# Reading mutations in a nanobody against an Amblyomma lipocalin

The target is a lipocalin/cytosolic fatty-acid binding domain-containing protein from Amblyomma ticks: MLTMLTVALSLFSLVSSKSSNAQNIPYEEDPVHFHEQYILHVVTINERLYTKSRNHQTSSHYRCQSADMIERISDTEYKYKLRARNGNQSTDPYVEHKAYAKLFKTGKHSDYNAASITMLNSIDPSLRRVSGSGPGTLHEVHTTMKLMTMNDKETCFVFVVETGGNQKQCEILMTATTAAENIPEQCKKVYEKECLGPYLTLYDNTCQ

The starting binder is a nanobody (VHH) of 112 residues: EVQLVESGGGLVQAGGSLRLSCVASGIDVAIRVLAWYRQPPGNERDWVATIMGRSTFYADSVKGRFTVSRDNAKNTLYLQMNSLEPEDTATYYCWDDMDDIWGQGTLVTVSS

Computed backbone of the complex, before any changes:
């Protein structure tokens, strides 16, 4: 199961890690930072978003991971095209996969700050569809992402990916037009402080 | 317009083999997540196999007997079915994850 789930989620890869026993309010739930966490600003971007870096290693060889919003289904539900290159070489093949993002609020947020990512796919059929309908058996995979921060220009975004592990698993997303640039200071500072490195960089200038 | 067209079904004796084809247009088979499903007579569609990038996945009932593959130059998905059993009798469909498009299906009948 976890091996199959890792393959299915390799576009947004998850690995469990040891938790820290933090008694402070997490950054993503601290009201001081709510103004950095309007996820509606992310889902209204029409530009491709690349995963620039993440702080955790997976068994996946996927690189050049990206997301395009392709359909606004409702105020809270969005269809995405997820795309990644299966390997380190510029000639390695890409894979495209759909996902649905459903926005919600966590903790004391009055505005949407989080998304439940659902992939309706058959990559691991042992995962039963929990709310599904339609022909045949489709398996749903769910991941929660919370927006921790973004910069004023809305070109970089730090997400925490909710897992059962001890350490926050984080991803830095950047717009396609800026993905080749250094990570803006706002995203860099929050990532380094809250996610505690390292940088596994998934983007380079060979990404298409 | 995206289209998937299955072929290669037919009548086969138990223990025999068939290869199904799914020719795609409007999409690039090389980059899509594609799957085979089957619908036995009077039953719901069941998942059979998926290909994603370089990885393949199989339902337990067909593992070791069926192989999913693709030919990127022909933009075609294949299902090689070996050691066929009467329980494999079904209409077989190919499916594209991204656009949620199904082919019309190809009937496989396995006689004892």
């Amino acid at each position: 199961m976890l091996t199959m789930l890792t393959v299915a989620l390799s576009l947004f890869s998850l690995v469990s890690s040891k938790s820290s026993n933090a008694q402070n309010i997490p950054y993503e739930e601290d009201p001081v930072h709510f103004h950095e966490q309007y996820i509606l600003h992310v889902v209204t971007i029409n530009e491709r978003l690349y995963t620039k870096s993440r702080n955790h290693q997976t068994s996946s060889h996927y690189r050049c991971q990206s997301a395009d919003m392709i359909e606004r289904i409702s105020d809270t539900e969005y269809k995405y095209k997820l795309r990644a290159r299966n390997g380190n070489q510029s000639t390695d093949p890409y894979v495209e996969h759909k996902a649905y993002a459903k926005l919600f609020k966590t903790g004391k947020h009055s505005d949407y700050n989080a998304a439940s990512i659902t992939m309706l796919n058959s990559i691991d059929p042992s995962l039963r569809r929990v709310s599904g309908s339609g022909p045949g058996t489709l398996h749903e995979v769910h991941t929660t992402m919370k927006l921790m921060t973004m910069n004023d220009k809305e070109t970089c975004f730090v997400f925490v990916v909710e897992t059962g592990g001890n350490q926050k698993q984080c991803e830095i997303l950047m717009t396609a037009t800026t993905a080749a640039e250094n990570i803006p200071e706002q995203c860099k500072k929050v990532y380094e402080k809250e996610c505690l490195g390292p940088y596994l960089t998934l983007y380079d200038n060979t990404c298409q | 317009e995206v289209q998937l067209v299955e072929s290669g079904g037919g009548l086969v004796q138990a223990g025999g083999s068939l290869r199904l084809s799914c020719v795609a247009s409007g999409i690039d088979v090389a980059i899509r997540v594609l799957a085979w499903y089957r619908q036995p007579p009077g039953n719901e569609r069941d998942w059979v196999a998926t290909i994603m990038g370089r990885s393949t996945f199989y339902a337990d009932s067909v593992k070791g007997r069926f192989t999913v593959s693709r030919d990127n130059a022909k933009n075609t998905l294949y299902l090689q079915m070996n050691s066929l059993e009467p329980e494999d009798t079904a209409t077989y469909y190919c499916w594209d994850d991204m656009d949620d498009i199904w082919g019309q299906g190809t009937l496989v009948t396995v006689s004892s």

Residues are numbered sequentially along each chain, not by an antibody scheme. All structures and binding effects here are model predictions, not experimental findings.

The site combines target strands with nearby loops. In the binder's CDR1, I31 lies against target Y94 and E96 and shares a backbone hydrogen bond with E96. Binder R32 forms a salt bridge with that glutamate, and binder V33 touches target H97. In CDR2, T50 hydrogen bonds to target S122, R54 engages target N86 and D92, and F57 rests on target I123. In CDR3, D97 and M98 sit around target K98.

## Variant 1

What is M98L, in the binder's CDR3, likely to do to binding?

Likely enhance it. Methionine touches target K81, E96, H97 and K98. Leucine gives up E96, keeps the others and adds a hydrogen bond from its backbone to target K79. The pose shifts: binder R54 trades target N86 for P93, and binder D97 loses its packing against target K98. A less flexible hydrophobic side chain may settle more easily among the histidine ring and lysine stems. M98L is carried forward.

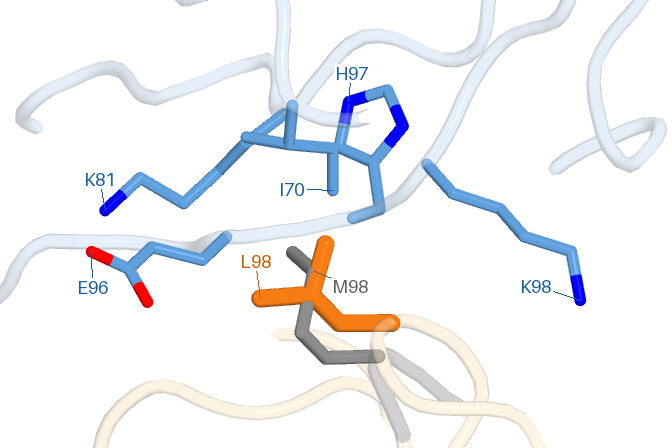
Binder mutation M98L, with the old side chain in gray, the new one in orange and target I70, K81, E96, H97 and K98 in blue. The close-ups each come from a single predicted structure, whose polar contacts are dashed; the description keeps to bonds found in a majority of the models.

## Variant 2

Does G53M, in CDR2, hurt predicted binding?

Yes, modelled binding suffers. Glycine only grazes target V95, whereas methionine presses against target N86, P93 and V95. The pose shifts, bringing binder framework residue W47 onto target G136 and T137. These added contacts do not explain the loss, though the loop may need glycine's small size or backbone freedom. G53 stays.

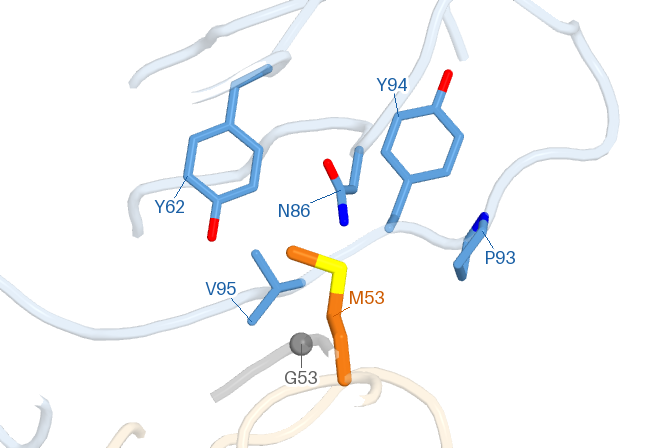
G53M beside target Y62, N86, P93, Y94 and V95.

## Variant 3

Does F57G, in CDR2, favor or disfavor binding?

It is predicted to do neither. In the best design so far, the ring lies against target I123 and P125. Glycine leaves only a faint touch on I123, and the pose shifts. The ring's contacts apparently contribute little here, or the shift compensates for them. With nothing gained, F57 stays.

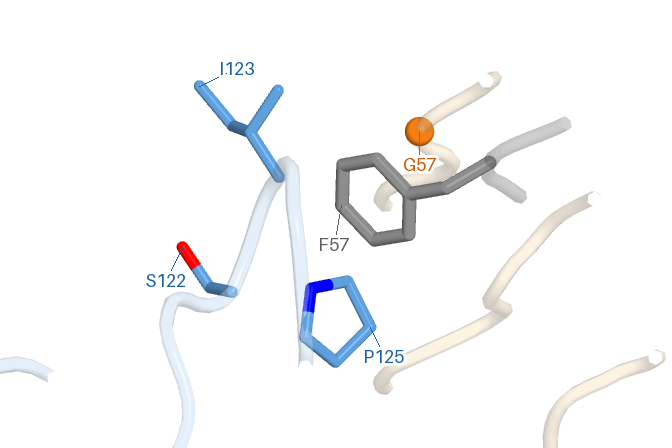
F57G beside target S122, I123 and P125.

## Variant 4

Is the interaction likely to be reinforced by M52F, in CDR2?

Yes, likely reinforced. Methionine scarcely reaches target V95, while phenylalanine, in a shifted pose, sits against both V95 and H97. A broad, rigid ring plausibly covers this valine and histidine surface better than a thin, flexible chain. M52F joins M98L in the best design so far.

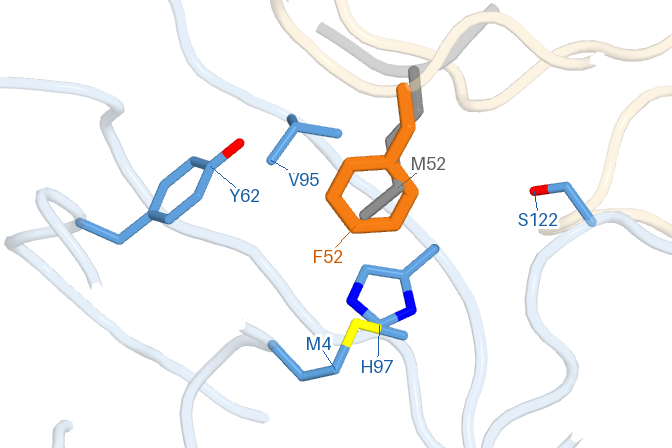
M52F with target Y62, V95, H97 and S122.

## Variant 5

Up, down or flat: where does F57I send predicted binding?

Down. In the best design so far, binder F57 now has no steady target contact. Isoleucine reaches target S122, but binder F52 loses target H97. Since removing the side chain is tolerated in variant 3, the missing ring is an unlikely cause. Isoleucine's branching near the backbone may instead disturb CDR2. F57 is kept.

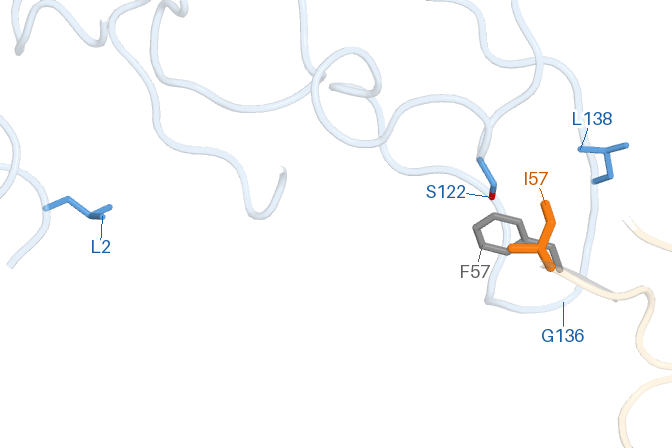
F57I with target S122, G136 and L138.

## Variant 6

Will the target be bound less tightly after T50L, in CDR2?

No, more tightly, by prediction. Threonine at this stage touches target L138, and leucine spans both P125 and L138. As the pose shifts, binder W47 gains a hydrogen bond to target G136, backbone to backbone, and binder F57 returns to target I123. Proline and leucine offer a nonpolar surface, which probably suits the larger hydrophobic side chain. T50L is carried forward with M52F and M98L.

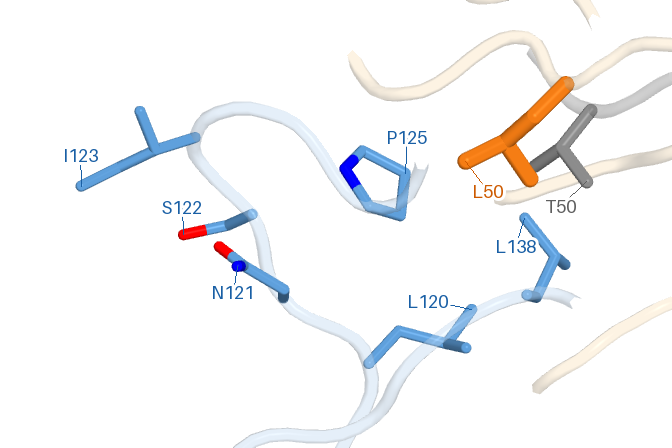
T50L among target L120, S122, I123, P125 and L138.

## Variant 7

What is G53F likely to do to binding?

Likely diminish it, and by a lot. Glycine just brushes target Y62 and V95. Phenylalanine contacts both, along with target N86 and Y94, and binder F57 picks up target S122. However, binder L50 loses target P125 and binder F52 loses target H97. Making room for the ring seems to pull its neighbors off more useful surfaces. The mutation is dropped.

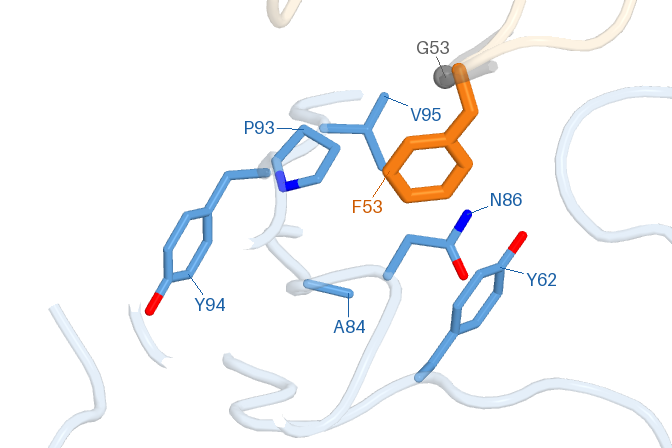
G53F among target Y62, N86, Y94 and V95.

## Variant 8

Is G53P expected to hurt binding?

Yes, predicted binding weakens. Proline replaces glycine's light touches with firmer contact on target V95, and binder D46 reaches target P135. Again binder L50 and F52 lose target P125 and H97, respectively, and a salt bridge between binder D97 and target K98 disappears. Flexible methionine, bulky phenylalanine and compact proline all do worse, suggesting that the loop depends on a shape glycine adopts most easily. G53 remains.

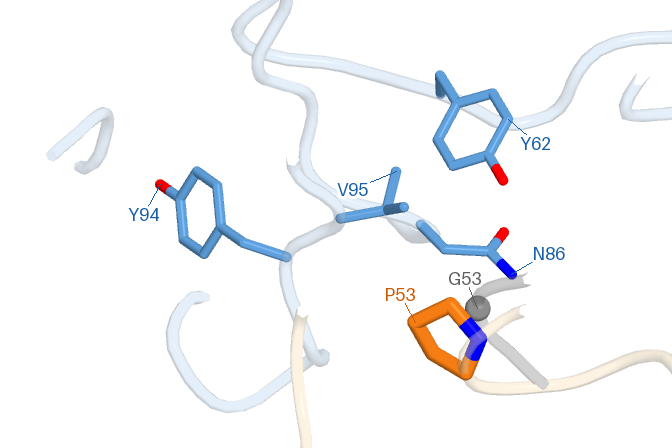
G53P near target Y62, N86, Y94 and V95.

## Variant 9

Is binding favored or disfavored by L50N?

Disfavored, in the model. Leucine lies against target P125 and L138, whereas asparagine only skims target L120 and S122. Binder W47 also loses target T137 and L138, and binder D97 loses target L120. A polar amide is probably a poor match for this nonpolar patch, consistent with leucine's advantage over threonine. L50 is kept.

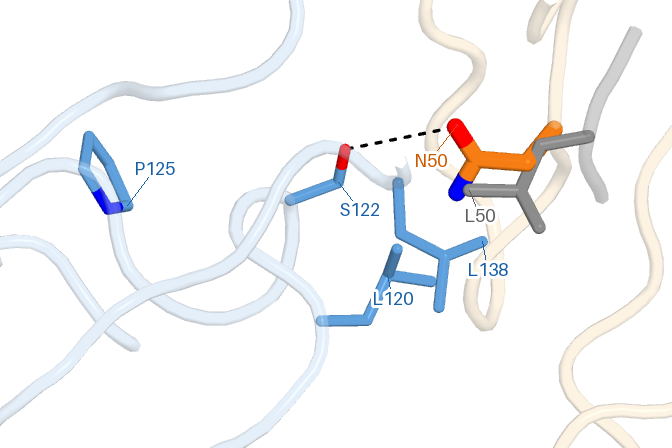
L50N with target L120, S122, P125 and L138.

## Variant 10

Is L98Y, in CDR3, likely to reinforce the interaction?

No, it is likely to undermine it severely. Leucine nestles against target K81, H97 and K98, with its backbone bonded to target K79. With tyrosine, the binder cannot be placed reliably, so there are no new contacts to interpret. The ring may be too large for a space that accepts methionine and prefers leucine. L98 stays.

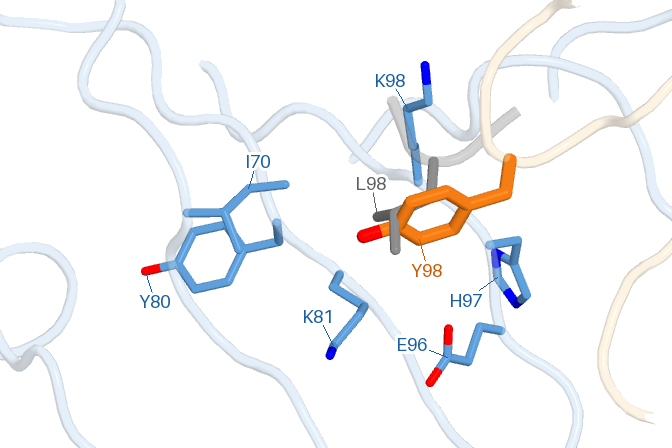
L98Y with target I70, Y80, K81, E96, H97 and K98.

## Variant 11

Will the target be held less tightly after I31W, in CDR1?

Yes, far less tightly, according to the prediction. Tryptophan keeps isoleucine's contacts with target Y94 and E96, including the backbone hydrogen bond, and adds target R83. The contacts do not account for so large a drop, although strain from fitting a bulky ring beside the paired backbones is one possibility. I31 is retained.

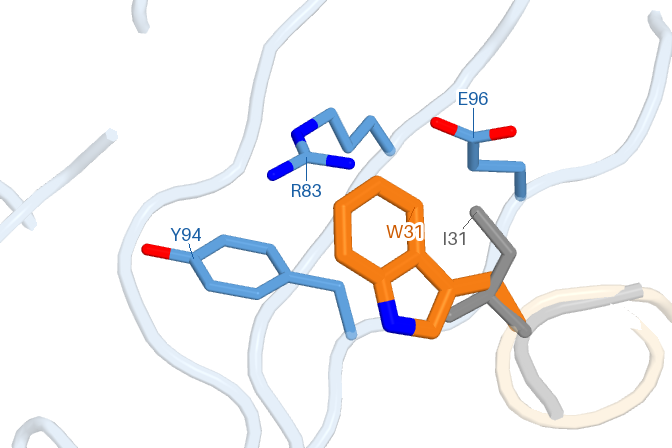
I31W beside target R83, Y94 and E96.

## Variant 12

Does predicted binding go up, go down or stay flat with F57Y?

It stays about flat. Phenylalanine now lies along target I123, D124 and P125. Tyrosine keeps these contacts, touches target S122 and hydrogen bonds to its backbone. The new bond may merely repay the cost of taking polar groups out of water. The best design so far keeps F57.

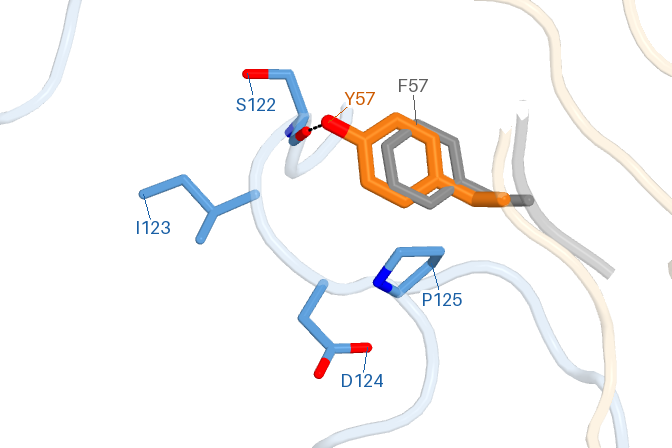
F57Y alongside target S122, I123, D124 and P125.

## Variant 13

What is the likely effect of D97G, in CDR3, on binding?

It is likely to diminish it greatly. Aspartate forms a salt bridge with target K98, shares hydrogen bonds with it involving each residue's backbone, and touches target L120. The glycine variant yields no trustworthy bound arrangement. Removing the charge while loosening the loop probably costs CDR3 an anchor. D97 stays.

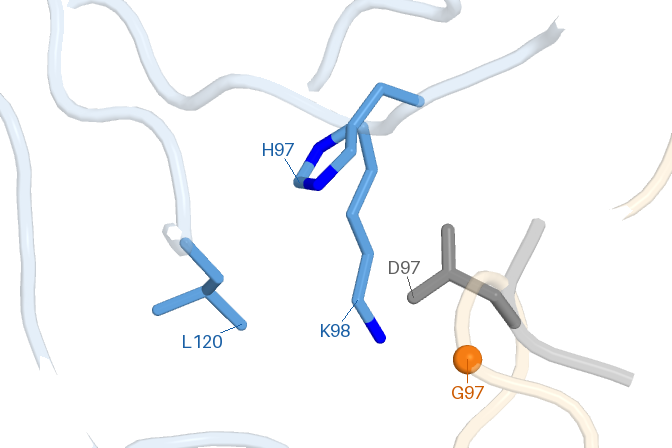
D97G near target H97, K98 and L120.

## Variant 14

Would D97Y hurt binding?

Yes, computed binding suffers. Tyrosine contacts target H97, K98 and L120, keeps the hydrogen bond from its own backbone to K98 and adds one to the backbone of L120, but the salt bridge is gone. Binder F52 and W95 gain target L120 and L138, respectively. Meanwhile, binder V33 loses target H97, binder L50 loses target L138, and binder W47 loses its hydrogen bond to target G136. Together with D97G, this suggests that the charge pairing matters and that extra bulk does not replace it. D97 is kept.

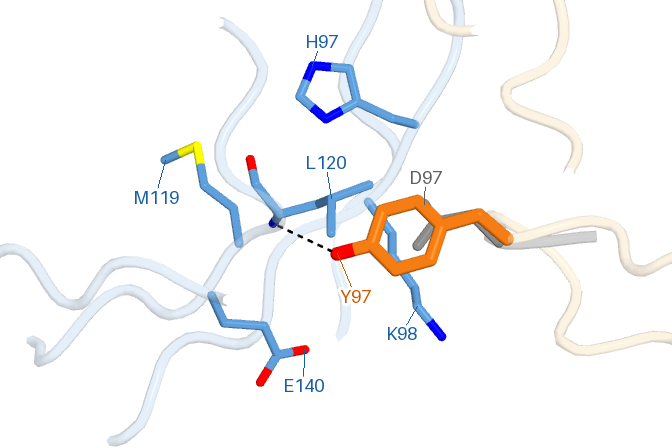
D97Y among target H97, K98, M119, L120 and E140.

## Variant 15

Does F52L, in CDR2, favor binding or disfavor it?

It is predicted to disfavor it. Phenylalanine covers target V95, H97 and S122, while leucine reaches only V95. Binder L50 and F57 both lose target P125, and binder D97 loses its salt bridge to target K98. As with methionine, hydrophobic character seems insufficient without the ring's breadth. F52 stays.

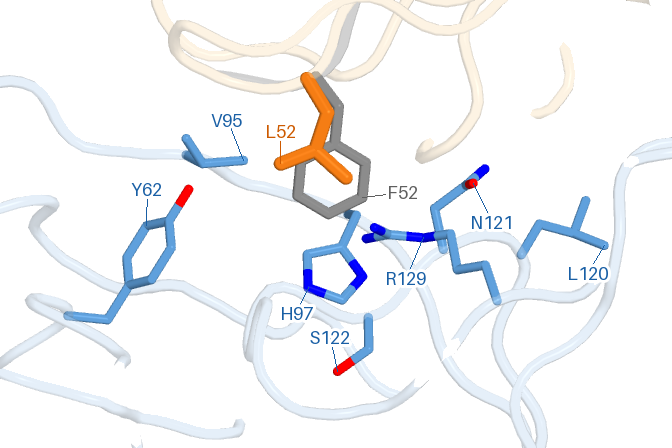
F52L with target Y62, V95, H97, L120 and S122.

## What this target wants from a binder

The best design overall is variant 6, which carries T50L, M52F and M98L: EVQLVESGGGLVQAGGSLRLSCVASGIDVAIRVLAWYRQPPGNERDWVALIFGRSTFYADSVKGRFTVSRDNAKNTLYLQMNSLEPEDTATYYCWDDLDDIWGQGTLVTVSS

It is predicted to bind far better than the starting design, and its interface is modelled with confidence.

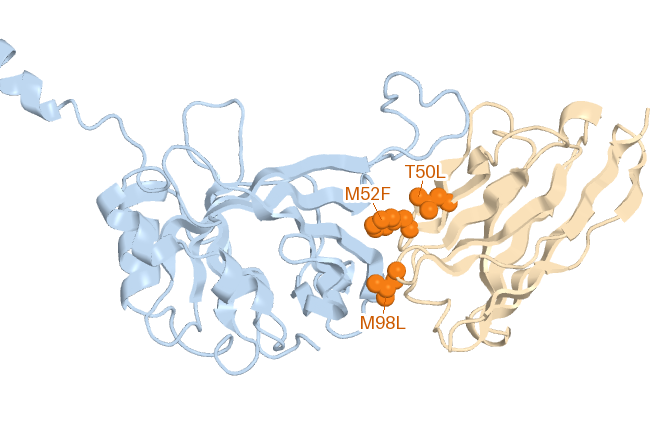
The final complex, with the target in pale blue, the binder in pale orange and the side chains changed by T50L, M52F and M98L as orange spheres.

Along the target's strands, the predictions favor well-fitted hydrophobic side chains alongside charge pairs. The binder places I31 against target Y94 and E96, an aromatic F52 over target V95 and H97, and an aliphatic L98 among target K81, H97 and K98. An acidic residue at binder position 97 complements target K98. Binder R32 and V33 also meet target E96 and H97, respectively, although no variant tests them.

At the target's loops, the predictions favor a nonpolar leucine at binder position 50, against target P125 and L138. The untested binder W47 and W95 add contacts around target G136 and L120. Binder position 57 is more forgiving: glycine and tyrosine each roughly match phenylalanine in the designs where they appear, though isoleucine does worse.

The predictions also favor keeping glycine at binder position 53, and avoiding large aromatics at 31 and 98, small polar residues at 50, and loss of the ring at 52 or the charge at 97. Added contacts at a mutated residue are an unreliable guide, especially when its neighbors lose theirs.